Designing a minibinder against MaoC

An isoleucine in a surface loop, next to a phenylalanine, offers a greasy foothold on the MaoC protein of Thermoplasmatales archaeon E-plasma. An 88-residue minibinder faces this site with its third and fourth helices and the loop between them. All the structures and outcomes here are computed, and none is measured.

Target: MTAEEKTTEGRTITETDLVMFSYFTGDWTYLHTDREMAEKSIFGERVAHGYLTLSVSLGLMIRSGAINTNVFMALKSIERVSFLEPVKIGDTLTVSYSAERRESKSGSVVVTLSAKTFNQRKECVMEFVTVHLEKNR

Starting binder: GIRELLEEAYDVLMEMERRNDTKDERLREELREAVKRIIEYSERTGALSEQTVADFYYLLDKVENPDRLSMRIIKYAIRFVRRLIAEA

Predicted structure:
Amino acid sequence: MTAEEKTTEGRTITETDLVMFSYFTGDWTYLHTDREMAEKSIFGERVAHGYLTLSVSLGLMIRSGAINTNVFMALKSIERVSFLEPVKIGDTLTVSYSAERRESKSGSVVVTLSAKTFNQRKECVMEFVTVHLEKNR
Amino acid sequence: GIRELLEEAYDVLMEMERRNDTKDERLREELREAVKRIIEYSERTGALSEQTVADFYYLLDKVENPDRLSMRIIKYAIRFVRRLIAEA
């Protein structure tokens, strides 16, 4: 890993994750919830919601220290998200990211995270960019 | 009919897997056209369910972007199309 890039710990995606996310969000699309229909799909089994994968990835970066939570102000934007490989129950995700910090004119710090999420086979399943704000004290 | 169209797509997918190559422009173009024919035929005739047609749209999107078509997706597609041929 370069001096600028960090890799998070792993997080295994479970059936409970899919069920809880479907319940919480209201997104019961059959590909996430119906084993019989998902088995007939091109994926061959249930797949995680794209938003679930993004949410878990953000959580992994936060836990890794990507944002200083003592001075966190807001998630400003999610700039680009590309879903590259399906994520299935049992996949273990890690995130490799870099952070660029720039002080704004108003005195806040703009943190741009450029990130890639990988599975246990080292395939990139998602690429994304987030922008957070931190106060400068 | 639909079986012949499915077999055309299957042949291209198997060649891509055999060569371990998702980037060859000719094969990608052949796959793109085969998938488009399946979609167009199915939308006109109802030969495949709406859900199955949606899966072919997923594959078409991956084929149209070389950075998004992986050998794992090819293997998913082979299994999927093989099953559809058996059911036809």
């Amino acid at each position: 890993m370069t001096a600028e890039e960090k890799t998070t710990e792993g997080r295994t995606i479970t059936e409970t994750d899919l069920v809880m996310f479907s319940y919480f969000t209201g997104d019961w699309t059959y590909l996430h919830t119906d084993r019989e229909m998902a088995e007939k799909s091109i994926f061959g089994e249930r797949v995680a919601h794209g938003y679930l994968t993004l949410s878990v990835s953000l959580g992994l970066m936060i836990r890794s220290g990507a944002i200083n939570t003592n001075v966190f102000m807001a998630l400003k934007s999610i700039e680009r998200v590309s879903f590259l490989e399906p994520v299935k129950i049992g996949d273990t995700l890690t995130v490799s990211y870099s952070a660029e910090r720039r002080e704004s004119k108003s005195g806040s710090v703009v943190v741009t995270l450029s990130a890639k999420t990988f599975n246990q086979r080292k395939e990139c399943v998602m690429e994304f960019v987030t922008v957070h704000l931190e106060k400068n004290r | 009919g639909i079986r012949e169209l499915l077999e055309e797509a299957y042949d291209v997918l198997m060649e891509m897997e055999r060569r371990n190559d998702t980037k060859d422009e000719r094969l990608r173009e052949e796959l793109r056209e085969a998938v488009k024919r399946i979609i167009e035929y199915s939308e006109r005739t109802g030969a495949l369910s709406e859900q199955t047609v949606a899966d072919f749209y997923y594959l078409l999107d991956k084929v149209e972007n070389p950075d998004r078509l992986s050998m794992r997706i090819i293997k998913y597609a082979i299994r999927f199309v093989r099953r559809l041929i058996a059911e036809a």

Each design makes one swap in the binder and is compared with the best design so far, initially the starting sequence.

Problem: Does A77Q, in helix 4, hurt predicted binding?

Solution: Yes, badly. Ala77 only grazes the target's Ile42, and with glutamine no reliable complex emerges. There may be too little room for a longer side chain.

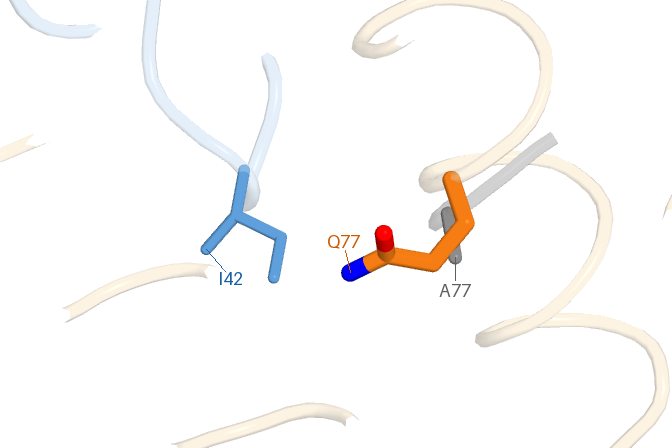
A77Q beside Ile42, with the old side chain gray, the new one orange and target residues blue. Throughout, dashed lines are the polar contacts of just the one model drawn; only those that persist from model to model count as bonds in the text.

Problem: Is D55T, in helix 3, predicted to be favourable?

Solution: No, strongly unfavourable. Asp55 rests against the target's Ser41 and Ile42 and hydrogen-bonds to the Ile42 backbone. Threonine leaves the binder without a convincing placement, perhaps because it cannot reproduce that bond.

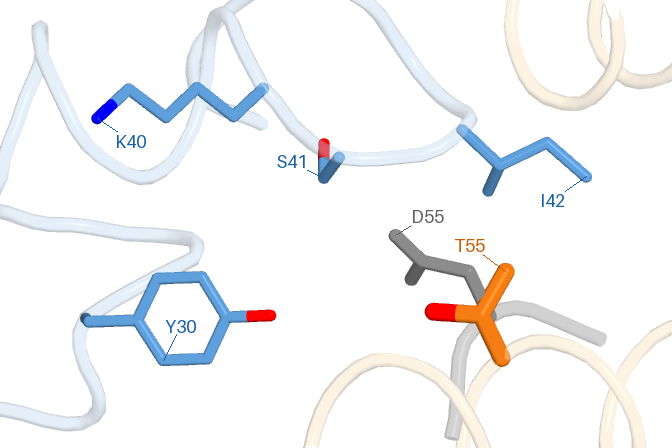
D55T with the target's Tyr30, Lys40, Ser41 and Ile42.

Problem: What is the expected effect of Y58T, in helix 3?

Solution: Much weaker binding. Tyr58 covers the target's Ile42 and Phe43, whereas the small threonine hardly reaches Phe43. The binder's Lys62 also loses its hydrogen bond to the target's Phe83 backbone.

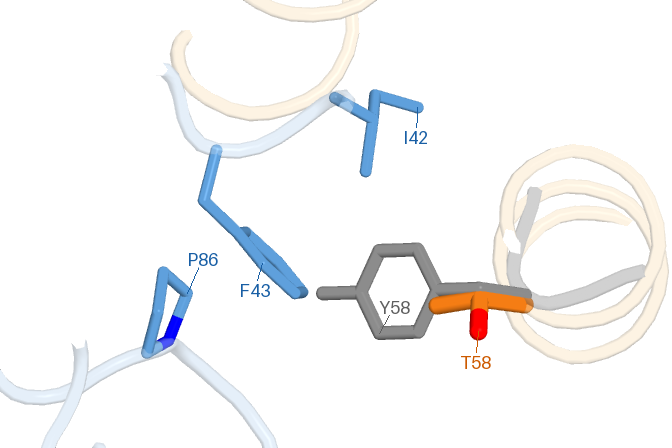
Y58T with the target's Ile42, Phe43 and Pro86.

Problem: Does F80K, in helix 4, hurt modelled binding?

Solution: Yes, severely. Phe80 lies against the target's Ser41 and Ile42. Lysine still touches Ile42 and bonds to the target's Lys40 backbone, while the binder's Arg83 gains a salt bridge to Glu39. These polar gains apparently cannot replace a broad hydrophobic ring.

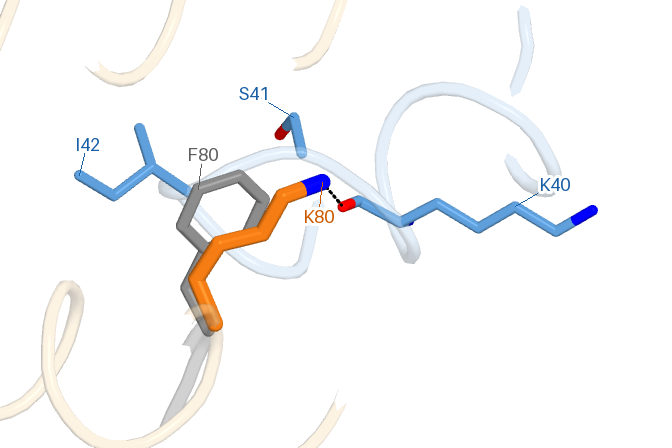
F80K with the target's Lys40, Ser41 and Ile42.

Problem: Is R83E, in helix 4, a favourable change?

Solution: It is predicted to be neutral and is not kept. Arg83 leans on the target's Lys40 and hydrogen-bonds to its backbone. Glutamate makes no lasting contact, though the binder's Ile73 settles against the target's Glu85. Arginine's contacts here seem dispensable.

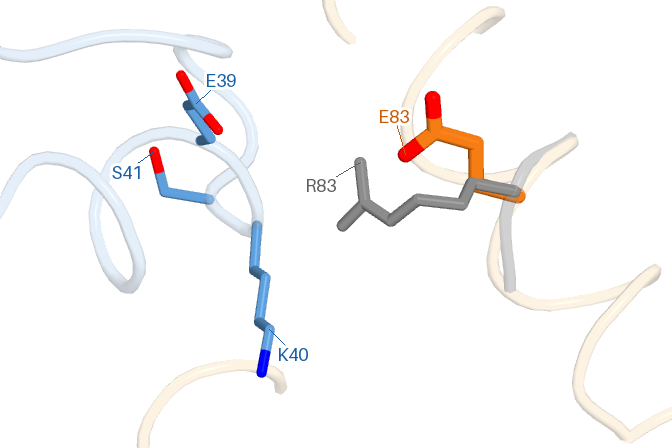
R83E with the target's Glu39, Lys40 and Ser41.

Problem: How is Y76D, in helix 4, expected to affect binding?

Solution: Hardly at all, so tyrosine stays. Tyr76 touches the target's Ile42, Pro86 and Lys88, hydrogen-bonding to the last. Aspartate trades this for a salt bridge to Lys88. The binder's Leu59 closes on Ile42, while its Arg79 sits near the like-charged Lys88. Gains and losses may cancel.

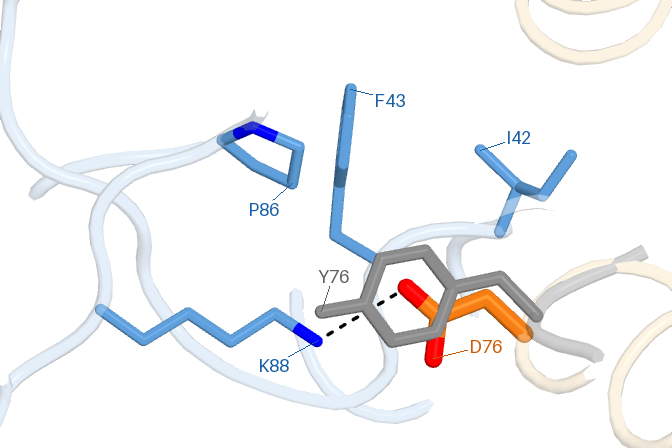
Y76D with the target's Ile42, Phe43, Pro86 and Lys88.

Problem: Does A77M, in helix 4, harm predicted binding?

Solution: Yes, greatly. Replacing the alanine that brushes the target's Ile42 again yields no trustworthy complex. Since hydrophobic methionine fares like polar glutamine, size is the likely obstacle.

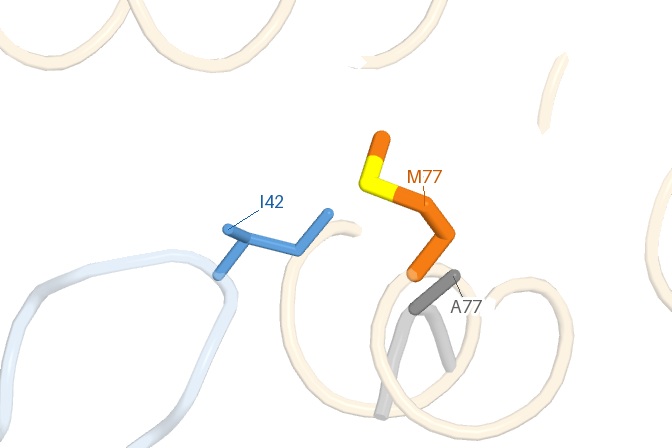
A77M beside the target's Ile42.

Problem: Do the predictions favour I73K, in helix 4?

Solution: No, it is unfavourable. Both side chains only skim the target's Leu84 and Glu85. Elsewhere, the binder's Lys62 loses its bond to the Phe83 backbone and its Tyr76 leaves Ile42, suggesting that isoleucine helps position its neighbours.

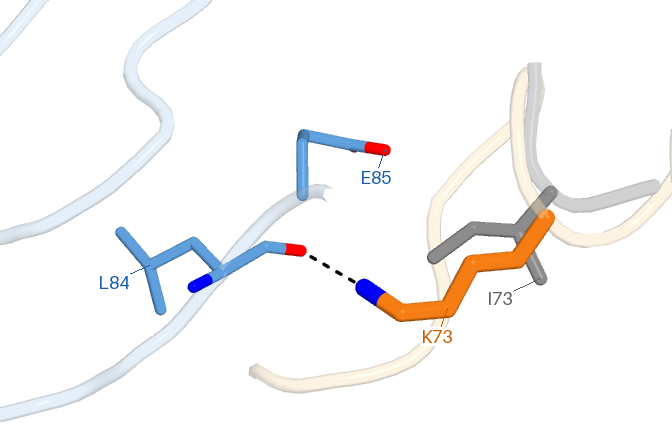
I73K with the target's Leu84 and Glu85.

Problem: What should we expect from R72Y, in helix 4?

Solution: Diminished predicted binding. Arg72 lies against the target's Arg121 and Glu123, forming a salt bridge with the glutamate. Tyrosine touches both and replaces the like-charge encounter with Arg121 by a hydrogen bond, but the lost salt bridge seems to matter more.

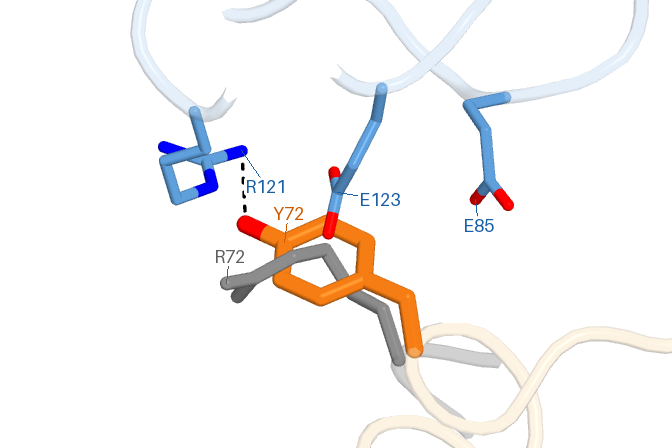
R72Y with the target's Glu85, Arg121 and Glu123.

Problem: Does R68I, in the binder's loop, hurt computed binding?

Solution: Yes, it does. Arg68 hydrogen-bonds to the target's Ser82 and touches Leu84. Isoleucine keeps only the Leu84 contact, so a purely greasy side chain may suit this partly polar spot poorly.

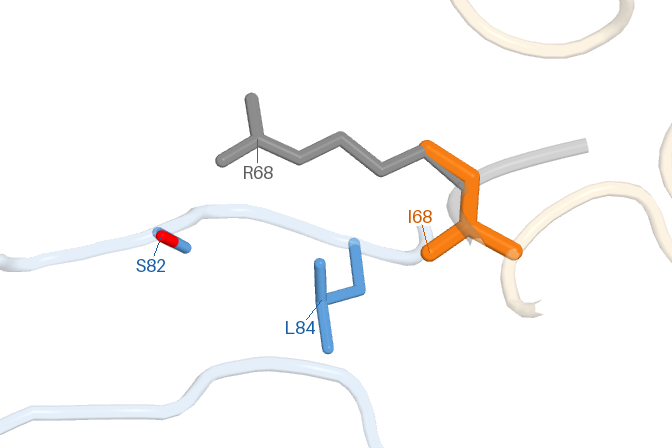
R68I with the target's Ser82 and Leu84.

Problem: Is R72E, in helix 4, predicted to be beneficial?

Solution: No, it is detrimental. Glutamate loses arginine's contact with the target's Arg121 and turns the Glu123 salt bridge into a meeting of negative charges. Together with the tyrosine result, this points to a preference for positive charge.

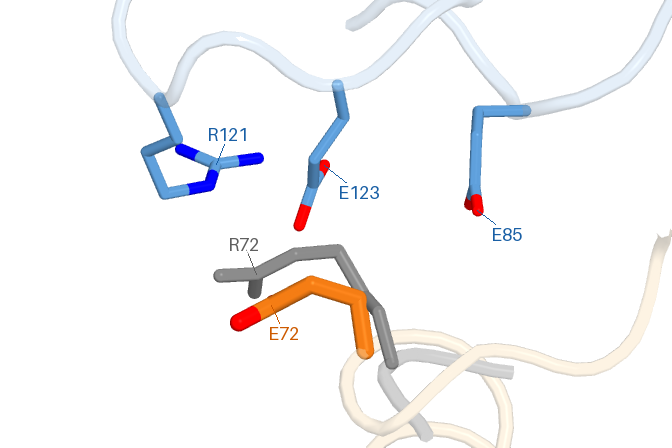
R72E with the target's Glu85, Arg121 and Glu123.

Problem: What is the expected effect of L59S, in helix 3?

Solution: A large loss of binding. Leu59 scarcely meets the target's Ile42, yet serine gives no dependable complex. So light a contact does not explain this; leucine may support the binder's own fold.

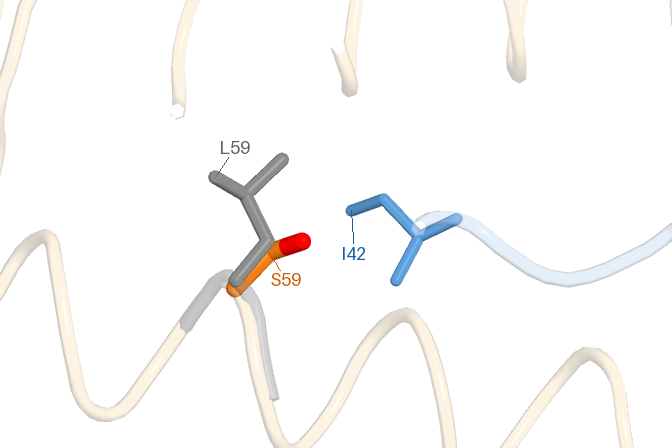
L59S beside the target's Ile42.

Problem: Does Y58L, in helix 3, hurt predicted binding?

Solution: Yes, though less than threonine does. Leucine keeps tyrosine's contact with the target's Phe43 but loses Ile42. Being hydrophobic is apparently not enough without the breadth to span both.

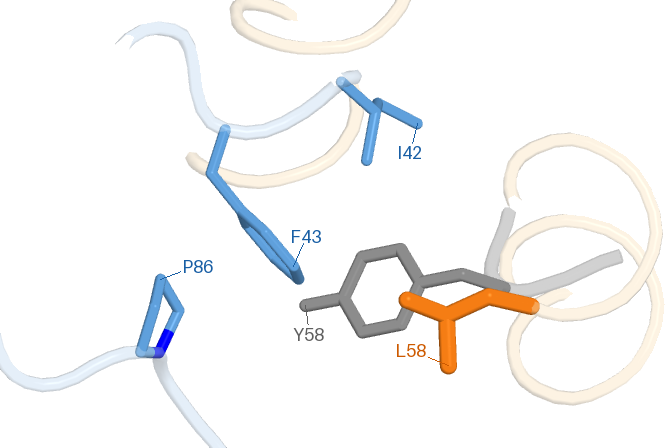
Y58L with the target's Ile42, Phe43 and Pro86.

Problem: Is Y76M, in helix 4, favourable in the model?

Solution: Yes, and it becomes the best design so far. Methionine gives up tyrosine's contacts with the target's Ile42 and Lys88, retains Pro86 and reaches Phe43. The binder's Arg72 gains a salt bridge to Glu85 and settles against Pro86, bonding to its backbone. The flexible methionine may both fit the hydrophobic patch and make room for that arginine.

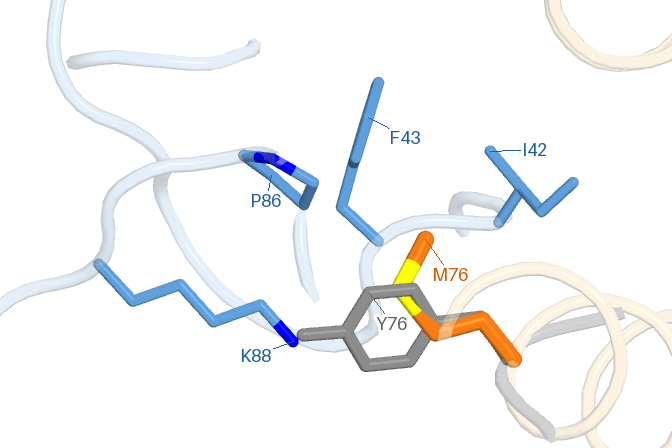
Y76M with the target's Ile42, Phe43, Pro86 and Lys88.

Problem: How is Q51Y, in helix 3, expected to affect binding?

Solution: It enhances predicted binding and is carried forward alongside Y76M. In this background Gln51 already touches the target's Tyr30 and Met37, and tyrosine keeps the same partners. Its ring probably covers these largely nonpolar side chains better than an amide can.

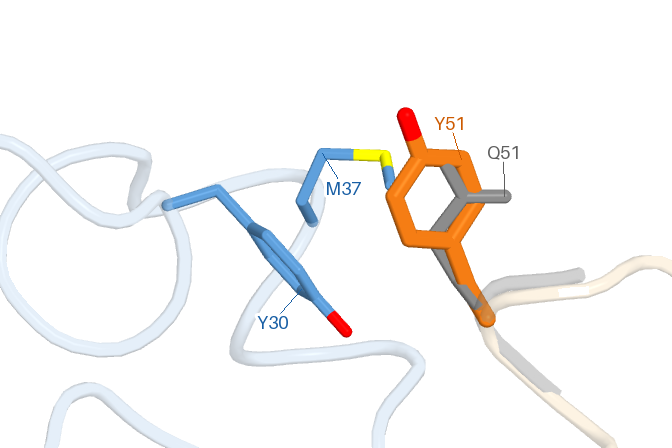
Q51Y with the target's Tyr30 and Met37.

Problem: Does Y58W, in helix 3, hurt modelled binding?

Solution: No, it is essentially unchanged, and tyrosine stays. Tryptophan likewise spans the target's Ile42 and Phe43, and the binder's Leu59 gains firmer contact with Ile42. Either large aromatic seems sufficient.

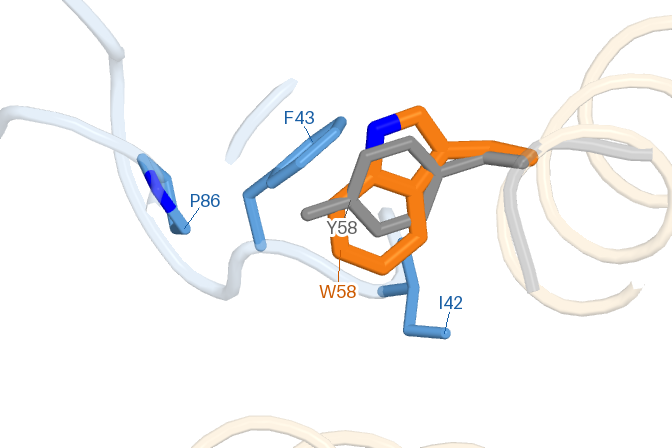
Y58W with the target's Ile42, Phe43 and Pro86.

Problem: Is R68H, in the binder's loop, predicted to be favourable?

Solution: It is neither favourable nor harmful, and is not adopted. Histidine exchanges arginine's hydrogen bond to the target's Ser82 for contact with Leu84. That bond therefore looks optional in this background, and polar character may be what separates histidine from isoleucine.

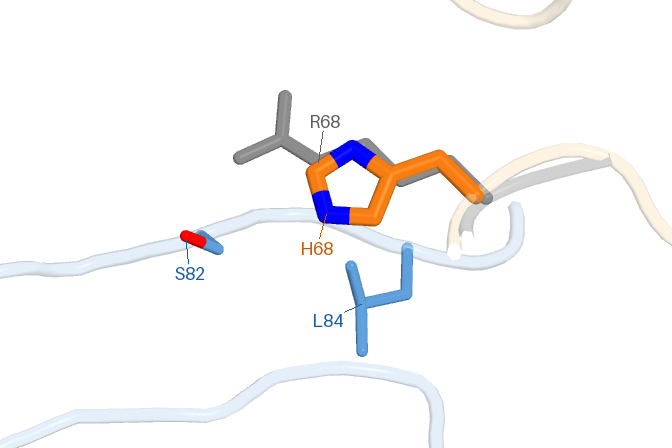
R68H with the target's Ser82 and Leu84.

The best design overall carries Y76M and Q51Y. It is predicted to bind far better than the start, with a confidently modelled interface.

Final binder: GIRELLEEAYDVLMEMERRNDTKDERLREELREAVKRIIEYSERTGALSEYTVADFYYLLDKVENPDRLSMRIIKMAIRFVRRLIAEA

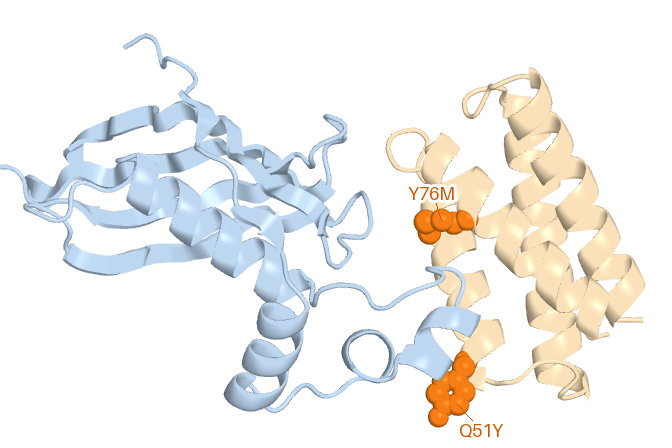
The final complex, with the target pale blue, the binder pale orange and side chains that differ from the start as orange spheres.

The predictions favour a binder that wraps the target's Ile42 and Phe43. That calls for a large aromatic at binder position 58, phenylalanine at 80, and Asp55 bonding to the loop's backbone. Methionine suits position 76, where it touches Ile42, Phe43 and Pro86 in the final model. To either side, the predictions favour Tyr51 against the target's Tyr30 and Met37, and Arg72 paired with its Glu85 and Glu123. Binder positions 68 and 83 are more forgiving, accepting histidine and glutamate respectively.

The changes to avoid are enlarging the binder's Ala77, shrinking Tyr58, putting lysine at 80 or isoleucine at 68, and removing the positive charge at 72. Leu59 and Ile73 also appear best left hydrophobic, even though they hardly touch the target.